# Substitutions in an antibody Fv against a winged helix DNA-binding protein

The starting design is an antibody Fv modelled across a helical patch and an arginine-rich loop of its target, a winged helix DNA-binding protein from Actinomycetes. Every structure and binding outcome here comes from computation, not experiment.

Target: MDDKLEVAMKEAVSAVPAQPESVDWLTFARDRRDDGNTTMFMAMRSVMRLQQHMTSVLERELKEHFEMNLTDFLMLKTLQMSDDGTRLLSRVAWHLLVHATTVTIATDRLEVRGLLYRHAHPRDRRARCVTITEEGRAVVDSATEKLGGCGFGMPGLDAGTARTLVELLAPVRRTAGDLDRSH

Starting design: VH: EVQLVESGGGLVQPGRSLRLSCTASGFNFRYYRMSWVRQAPGKGLEWVAEISILVDGAHTEYAESVKGRFTISRDDSKSIVYLQMNSLRTEDTALYYCTRVSEYESRRGGQAYYYMDVWGKGTTVTVSS VL: DIQMTQSPSSVSASVGDRVTITCRASQSISNYLNWYQQKPGKAPKLLIYAASSLQSGVPSRFSGSGSGTDFTLTISSLQPEDFASYFCQQDSGGTYTFGGGTKVEME

A model of the two together, with the target as the first chain:
């Protein structure tokens, strides 16, 4: 029963509550006068655990209400944020930081639904463009509102603190090669 | 460290074939177009060939002077770009550079700029009888 | 193909001089133009992309201007390390074309 296994796996991921960490690693680091390795480990662990919580919430809401996954939403959102609703497919792939196959599959899926369309670049046949449709804009607007209602999986994080978080992470992402000249 | 290392150059007779390789490291190779640029002794720069990324279909373009004789290809799993050079001529004698081609997209979206921001040291190809 | 004509082919200059190099395209290329520097025995190095955008790590004495068919690279105060060859290159038409180069040499 592949369908029942698939549903059970998705429900298990969505239904598994994030378990509270049994040890306060920040308190642990302060109490032991660590040379910084414990603090760096805790920073990494905090980001990874938050990512898991966010993904669980976002995937559930997107699947339940919009029949799409996080990659689909981020692709449409990326296009919407462009002035003309058009992006180079290569830049979408770069911004999503996922495998090229994942981008291609998501593009195919969204195009079948009429939420975006692919077209050749007018000057360079080696480039591909994707453009969001009016229906795609409506879907991503509705999805953004829905996800905003749950704090994008980050409950309790206000806009000021969110801005600070973005600023704190930017130098690290830049050094890792995760940021480019364009967004 | 971002690095491109070419290999496979040498001395060959006209009409023969040669395959150049370029090994990339220090960056996410699959997100970058790759090009070959050559420079004949004492001469300027001449673009030879380019291959795009897999998500764009890995399409190729060639300078008119090499079309039909040269083939560019890439292996993203090994981070290598190749230049297969067939039916070599004396005018193909040059230092061959591997280049990484970066892409900048304007804020409006869909407007692309391409430039060669990383170059290898080159590999010499000499075609003479 | 889009032809790029670079002038002068060489220029003799002294440290401190203002040096201007021009590049002309055979048809409009908007601002799809790059500039490269090449020192003897070395690979080229990107200086400027999109006609006027300075690459990271390139000194501010280098500047680019122009649009359409006529483009200029300016070195505001020549330094000893600036004696090199300079190439323009268009990225407008799905192929790339380099100018013939300009050699900047010590007077």
């Amino acid at each position: 029963m592949d369908d029942k296994l698939e549903v059970a796996m998705k429900e298990a991921v969505s239904a598994v509550p994030a378990q509270p960490e049994s040890v306060d690693w920040l308190t642990f680091a302060r109490d032991r006068r660590d040379d910084g390795n414990t603090t760096m480990f805790m920073a990494m662990r905090s980001v990874m655990r938050l990512q898991q919580h966010m993904t669980s919430v976002l995937e559930r809401e997107l699947k339940e209400h919009f029949e799409m996954n996080l990659t689909d939403f981020l692709m449409l959102k990326t296009l919407q944020m462009s002035d003309d609703g058009t992006r180079l497919l290569s830049r979408v792939a770069w911004h999503l930081l996922v495998h090229a196959t994942t981008v291609t599959i998501a593009t195919d899926r969204l195009e079948v639904r009429g939420l975006l369309y692919r077209h050749a670049h007018p000057r360079d046949r080696r480039a591909r463009c994707v453009t969001i449709t009016e229906e795609g804009r409506a879907v991503v607007d509705s999805a953004t509102e829905k996800l905003g209602g749950c704090g994008f999986g980050m409950p309790g994080l206000d806009a000021g603190t969110a801005r600070t978080l973005v600023e704190l992470l930017a130098p690290v992402r830049r050094t890792a090669g995760d940021l480019d000249r364009s967004h | 460290e971002v690095q491109l290392v070419e290999s496979g150059g040498g001395l060959v007779q006209p009409g023969r074939s040669l395959r150049l390789s370029c090994t990339a490291s220090g960056f996410n190779f699959r997100y970058y177009r790759m090009s070959w640029v050559r420079q004949a002794p004492g001469k300027g720069l001449e673009w030879v060939a380019e291959i795009s990324i897999l998500v764009d279909g890995a399409h190729t373009e060639y300078a008119e002077s090499v079309k039909g004789r040269f083939t560019i290809s890439r292996d993203d799993s090994k981070s290598i770009v190749y230049l297969q050079m067939n039916s070599l001529r004396t005018e193909d004698t040059a230092l061959y550079y591997c280049t990484r081609v970066s892409e900048y997209e304007s804020r409006r979206g869909g407007q692309a700029y391409y430039y060669m921001d990383v170059w290898g040291k080159g590999t010499t190809v000499t075609v003479s009888s | 193909d889009i032809q790029m004509t670079q002038s002068p082919s060489s220029v003799s200059a002294s440290v401190g001089d203002r040096v201007t190099i021009t590049c002309r395209a055979s048809q409009s290329i908007s601002n799809y133009l790059n500039w490269y520097q090449q020192k003897p025995g070395k690979a080229p190095k990107l200086l400027i992309y999109a006609a006027s955008s300075l690459q990271s790590g390139v000194p501010s004495r280098f500047s680019g201007s122009g649009s359409g068919t006529d483009f200029t690279l300016t070195i505001s105060s020549l330094q000893p390390e600036d004696f090199a060859s300079y190439f323009c290159q268009q990225d407008s038409g799905g192929t790339y074309t380099f100018g013939g180069g300009t050699k900047v040499e010590m007077e």

Binder residues are marked HC (heavy chain) or LC (light chain), and unmarked residues belong to the target. Numbering is sequential along each chain.

HC Tyr31 lies against the target's helical Ala93 and Trp94. In CDR-H3, HC Glu103 and HC Glu105 form salt bridges with Arg91 and Arg87. Along the target loop, HC Arg33 pairs with Asp124, HC Glu61 with Arg125 and HC Glu50 with Arg126, while the light chain meets Arg123 and Arg126. Each step is compared with the parent sequence, the best design so far.

## Step 1: HC Ile53 to Pro

Predicted affinity decreases sharply. The CDR-H2 isoleucine rests on Ser90, whereas the proline variant cannot be placed reliably. Proline may restrict the backbone and distort this loop.

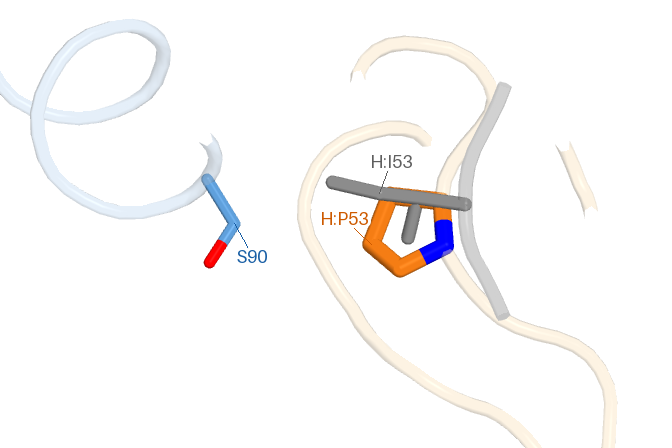
HC Ile53 to Pro beside Ser90, with the old side chain gray, the new one orange and target residues blue. Here and below, any dashes link polar atoms that lie close in one sampled model; a bond that most other predictions lack is treated as absent in the text.

## Step 2: HC Glu105 to Tyr

The variant is predicted to bind far worse. Glutamate pairs with Arg87 and hydrogen-bonds to the Leu88 backbone. Tyrosine yields no dependable pose, plausibly because a bulky neutral ring cannot replace that charge.

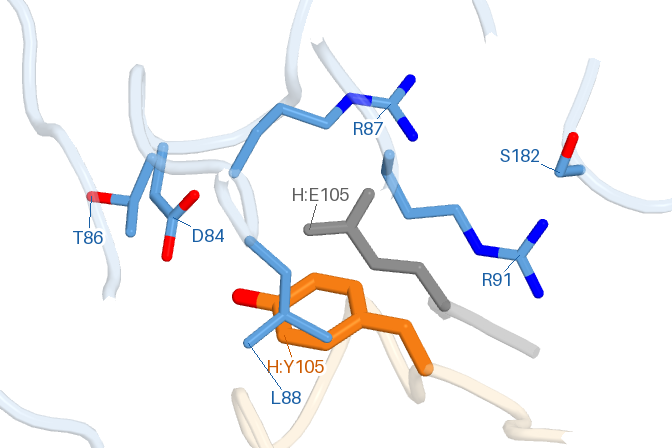
HC Glu105 to Tyr near Arg87, Leu88 and Arg91.

## Step 3: HC Ser52 to Gln

Glutamine comes out behind in the prediction. The small CDR-H2 serine fits against Arg126. A longer side chain may crowd it, though the variant's placement is too uncertain to tell.

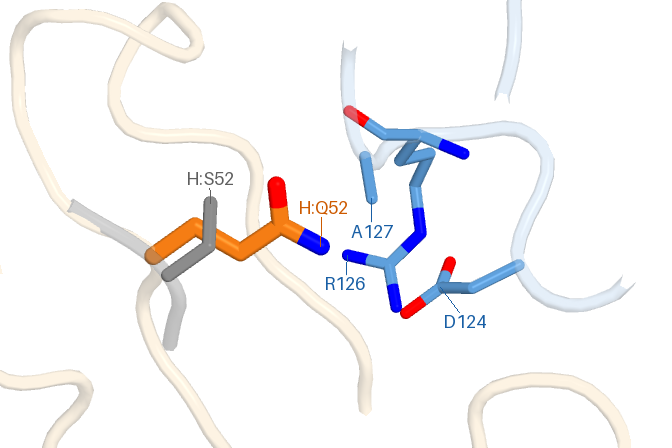
HC Ser52 to Gln near Asp124, Arg126 and Ala127.

## Step 4: HC Arg33 to Tyr, HC Asp56 to Gly

Together these greatly decrease predicted affinity. They remove the charge that pairs with Asp124 and a side chain touching Ala127 and Arg128. No clear binding mode emerges, and either loss could be responsible.

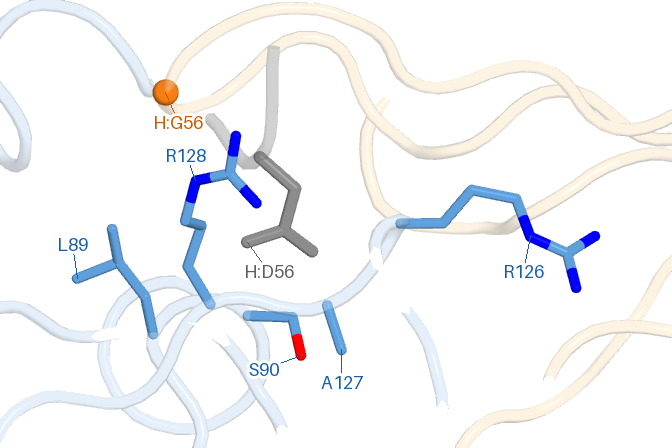
HC Asp56 to Gly near Ala127 and Arg128, with the variant laid onto the parent's pose.

## Step 5: HC Tyr115 to Arg, LC Tyr32 to Arg, LC Tyr49 to Phe

This trio falls far behind in the prediction, with no trustworthy pose. Of the three, only LC Tyr32 steadily touches the target, at Arg123, so an arginine there may be repelled.

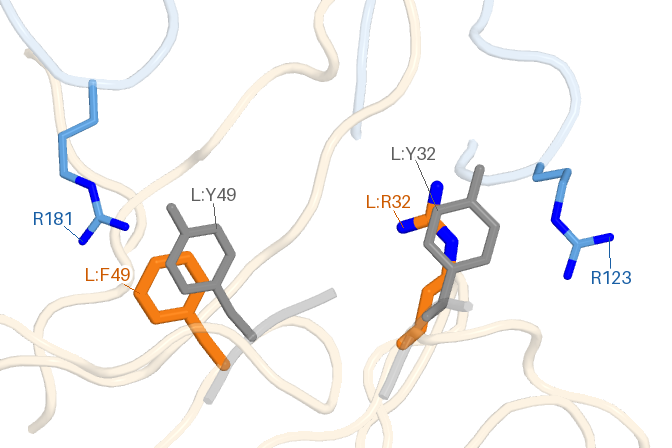
LC Tyr32 to Arg and LC Tyr49 to Phe, with Arg123 and Arg181.

## Step 6: HC Arg33 to Asn

Predicted affinity drops steeply, and the complex becomes uncertain. Short, neutral asparagine cannot form the Asp124 salt bridge. This suggests that the CDR-H1 arginine is valuable despite the like charge of nearby Arg126.

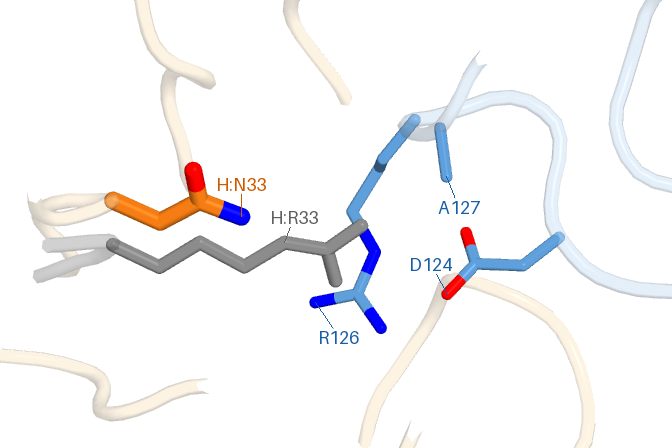
HC Arg33 to Asn near Asp124 and Arg126.

## Step 7: LC Ser92 to Tyr

Predicted affinity increases. This CDR-L3 position keeps its backbone hydrogen bond to Arg123 and now lays a ring against it. Aromatic faces suit arginine, which may outweigh the lost bond between the HC Ala112 backbone and Arg123. Tyrosine enters the parent sequence.

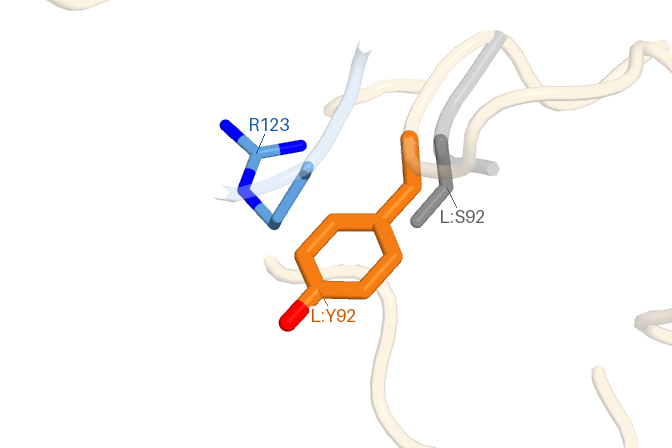
LC Ser92 to Tyr beside Arg123.

## Step 8: HC Tyr31 to Phe, HC Gln111 to Leu

The pair is predicted to bind better. HC Phe31 keeps Ala93 and Trp94 and adds Leu97, while HC Arg30 takes over the hydrogen bond to the Val98 backbone. HC Leu111 gains contact with His121, although HC Ala112 leaves Leu88 and LC Tyr32 loosens from Arg123. Nonpolar packing at either substituted site could explain the gain, and both are carried forward.

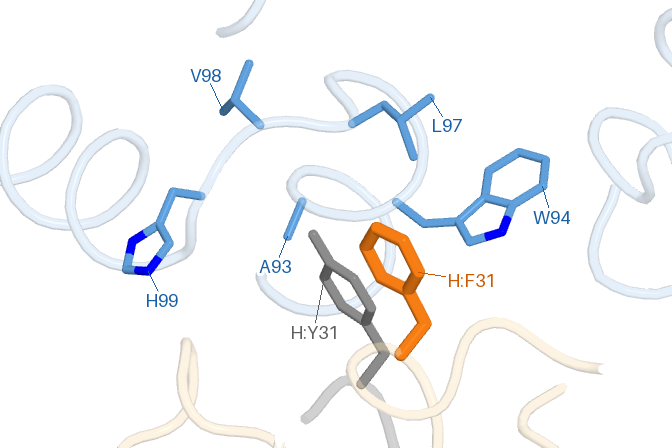
HC Tyr31 to Phe near Ala93, Trp94, Leu97 and Val98.

## Step 9: HC Phe31 to His, LC Tyr92 to Ser

A large decrease in predicted affinity follows. The more polar histidine retains only Trp94, and serine gives up the packing against Arg123. Recovered CDR-H3 contacts with Leu88, His121 and Arg123 apparently do not compensate.

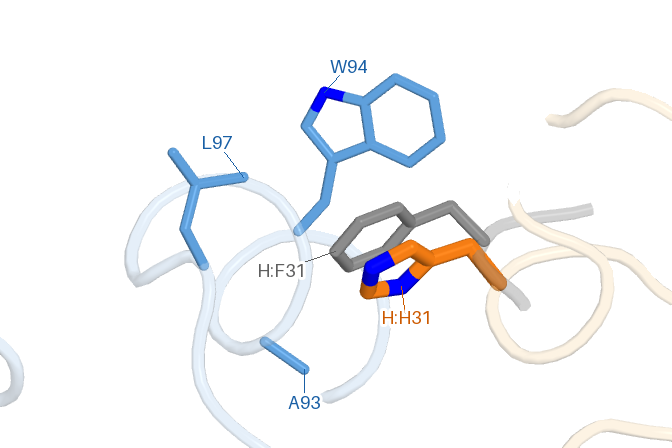
HC Phe31 to His near Ala93, Trp94 and Leu97.

## Step 10: HC Phe31 to Tyr, HC Ser52 to Asp, HC Arg107 to Tyr

The prediction puts this variant far behind. HC Arg107 loses the charge that pairs with Asp83, and aspartate brings no evident rescue despite neighbouring Arg126 in the parent. Without a reliable pose, the cause stays open.

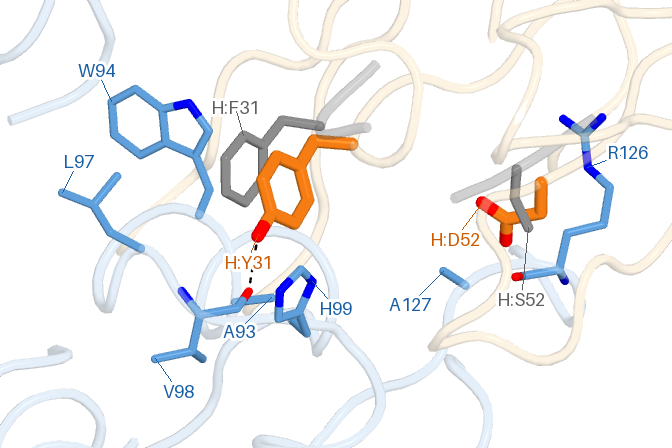
HC Phe31 to Tyr and HC Ser52 to Asp, with Trp94 and Arg126.

## Step 11: HC Ile53 to Leu, HC Ser102 to Glu, LC Gly93 to Glu

This combination comes out ahead in the prediction. HC Glu102 forms a salt bridge with Arg181 where serine has no steady contact, and HC Tyr32 and the HC Phe31 backbone also engage that arginine. HC Leu53 still rests on Ser90, and LC Glu93 remains peripheral. Hydrogen bonds to Arg125 and Arg126 are lost. Recruiting Arg181 is a plausible cause, though not isolated. All three join the parent sequence.

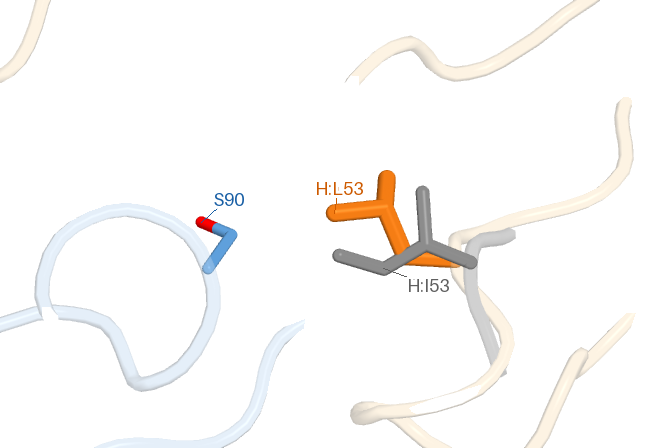
HC Ile53 to Leu beside Ser90.

## Step 12: HC Arg30 to Trp, HC Leu111 to Phe, LC Tyr92 to Ser

Predicted affinity decreases. Tryptophan trades the Val98 backbone bond for contact with His99. Phenylalanine only grazes the target where leucine sits against His121 and Pro122, and serine lets go of Arg123. Any of these could contribute.

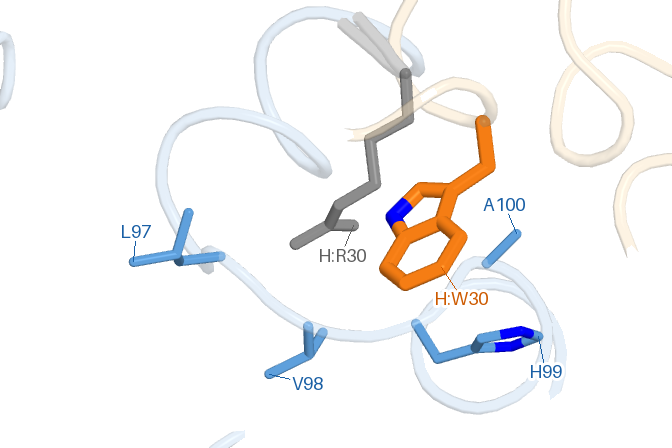
HC Arg30 to Trp near Val98 and His99.

## Step 13: HC Tyr32 to Pro, HC Arg33 to Gly, LC Tyr32 to Asp

Binding is predicted to be much worse, and the Fv finds no convincing position. Side chains that meet Arg181, Asp124 and Arg126 disappear, and adjacent proline and glycine may also reshape CDR-H1.

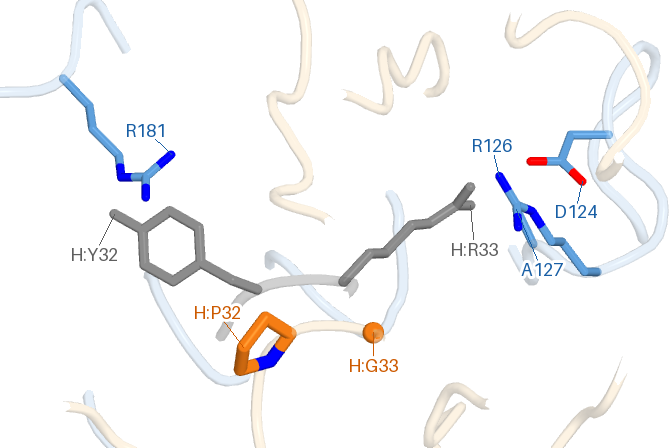
HC Tyr32 to Pro and HC Arg33 to Gly, with Asp124, Arg126 and Arg181.

## Step 14: HC Phe31 to Tyr, LC Gly94 to Leu

Predicted affinity decreases greatly. Tyrosine keeps the ring contacts and replaces HC Arg30 at the Val98 backbone. Leucine touches Asp124 and Arg126 but loses glycine's backbone bond with Arg123, and HC Glu50 stops packing against Arg126. Crowding at the target loop is possible, but the two effects cannot be separated.

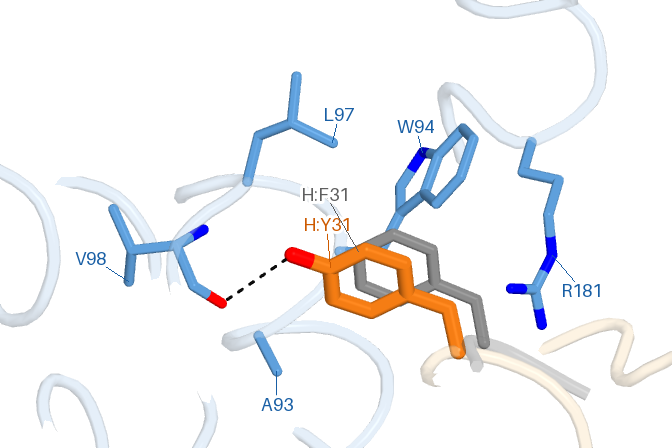
HC Phe31 to Tyr near Trp94, Leu97 and Val98.

## Step 15: HC Phe31 to Trp, HC Glu102 to Asp, HC Glu105 to Ser

The variant is predicted to bind much worse. Tryptophan loses Leu97 and the backbone bond to Arg181, while aspartate preserves the Arg181 salt bridge and adds a bond to His183. Serine forfeits the Arg87 salt bridge and Leu88 backbone bond, a likely cost given step 2.

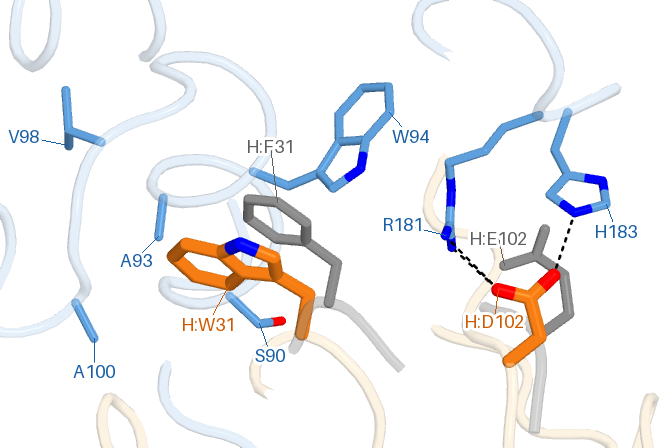
HC Phe31 to Trp and HC Glu102 to Asp, with Trp94, Arg181 and His183.

## Step 16: HC Phe31 to His, LC Glu93 to Gly

This pair comes out behind in the prediction. Histidine again holds only Trp94, and HC Tyr32 slips off Arg181. LC position 93 makes little contact either way, so thinner CDR-H1 packing seems the likelier explanation.

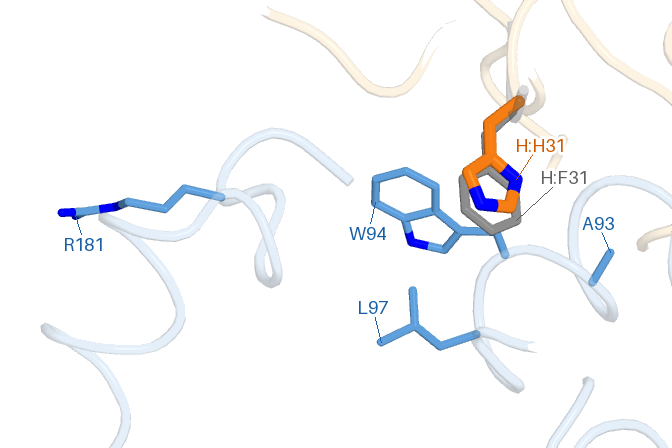
HC Phe31 to His near Ala93, Trp94, Leu97 and Arg181.

## Step 17: HC Asp56 to Tyr

Tyrosine is predicted to bind worse. Aspartate only brushes the target in this parent, whereas the ring contacts Leu89, Ser90 and Arg126 through Arg128, with hydrogen bonds to Ser90. Elsewhere, HC Glu103 loses packing against Arg91 and HC Leu111 against Pro122. The contacts do not clearly explain the decrease.

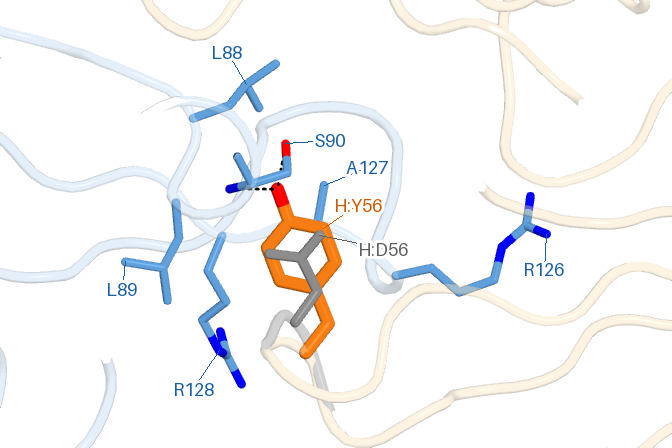
HC Asp56 to Tyr near Leu89, Ser90, Arg126 and Arg128.

## The resulting design

The best design is the one from step 11, predicted to bind far better than the start. It carries HC Tyr31 to Phe, HC Ile53 to Leu, HC Ser102 to Glu, HC Gln111 to Leu, LC Ser92 to Tyr and LC Gly93 to Glu, and its interface is modelled with confidence.

Final design: VH: EVQLVESGGGLVQPGRSLRLSCTASGFNFRFYRMSWVRQAPGKGLEWVAEISLLVDGAHTEYAESVKGRFTISRDDSKSIVYLQMNSLRTEDTALYYCTRVEEYESRRGGLAYYYMDVWGKGTTVTVSS VL: DIQMTQSPSSVSASVGDRVTITCRASQSISNYLNWYQQKPGKAPKLLIYAASSLQSGVPSRFSGSGSGTDFTLTISSLQPEDFASYFCQQDYEGTYTFGGGTKVEME

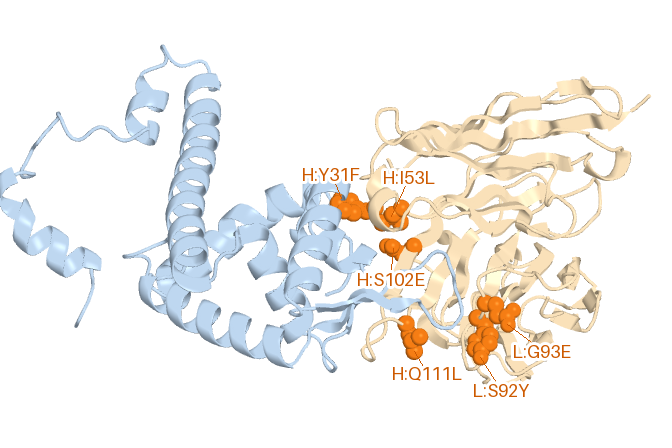
The whole final complex, with the target pale blue, the binder pale orange and substituted side chains as orange spheres.

## What this target wants from a binder

The predictions favor acidic side chains facing the target's arginines: HC Glu50 at Arg126, HC Glu61 at Arg125, HC Glu102 at Arg181, HC Glu103 at Arg91 and HC Glu105 at Arg87. Positive charge fits where it has an acidic partner, as HC Arg33 has in Asp124 and HC Arg107 in Asp83. Among these, single substitutions directly support HC Arg33 and HC Glu105.

They also favor a ring against Arg123, with LC Tyr92 the only gain traced to one substitution. Phenylalanine at HC 31 appears to suit the nonpolar Ala93, Trp94 and Leu97 patch, and leucine at HC 111 the His121 and Pro122 surface, though both are tested only in combinations.

The predictions argue for keeping HC Ser52 and, less certainly, LC Gly94 small, and for an aliphatic residue rather than proline at HC 53. They disfavor removing established salt bridges or adding bulk just to make contacts: tyrosine at HC 56 touches more of the target yet lowers predicted affinity.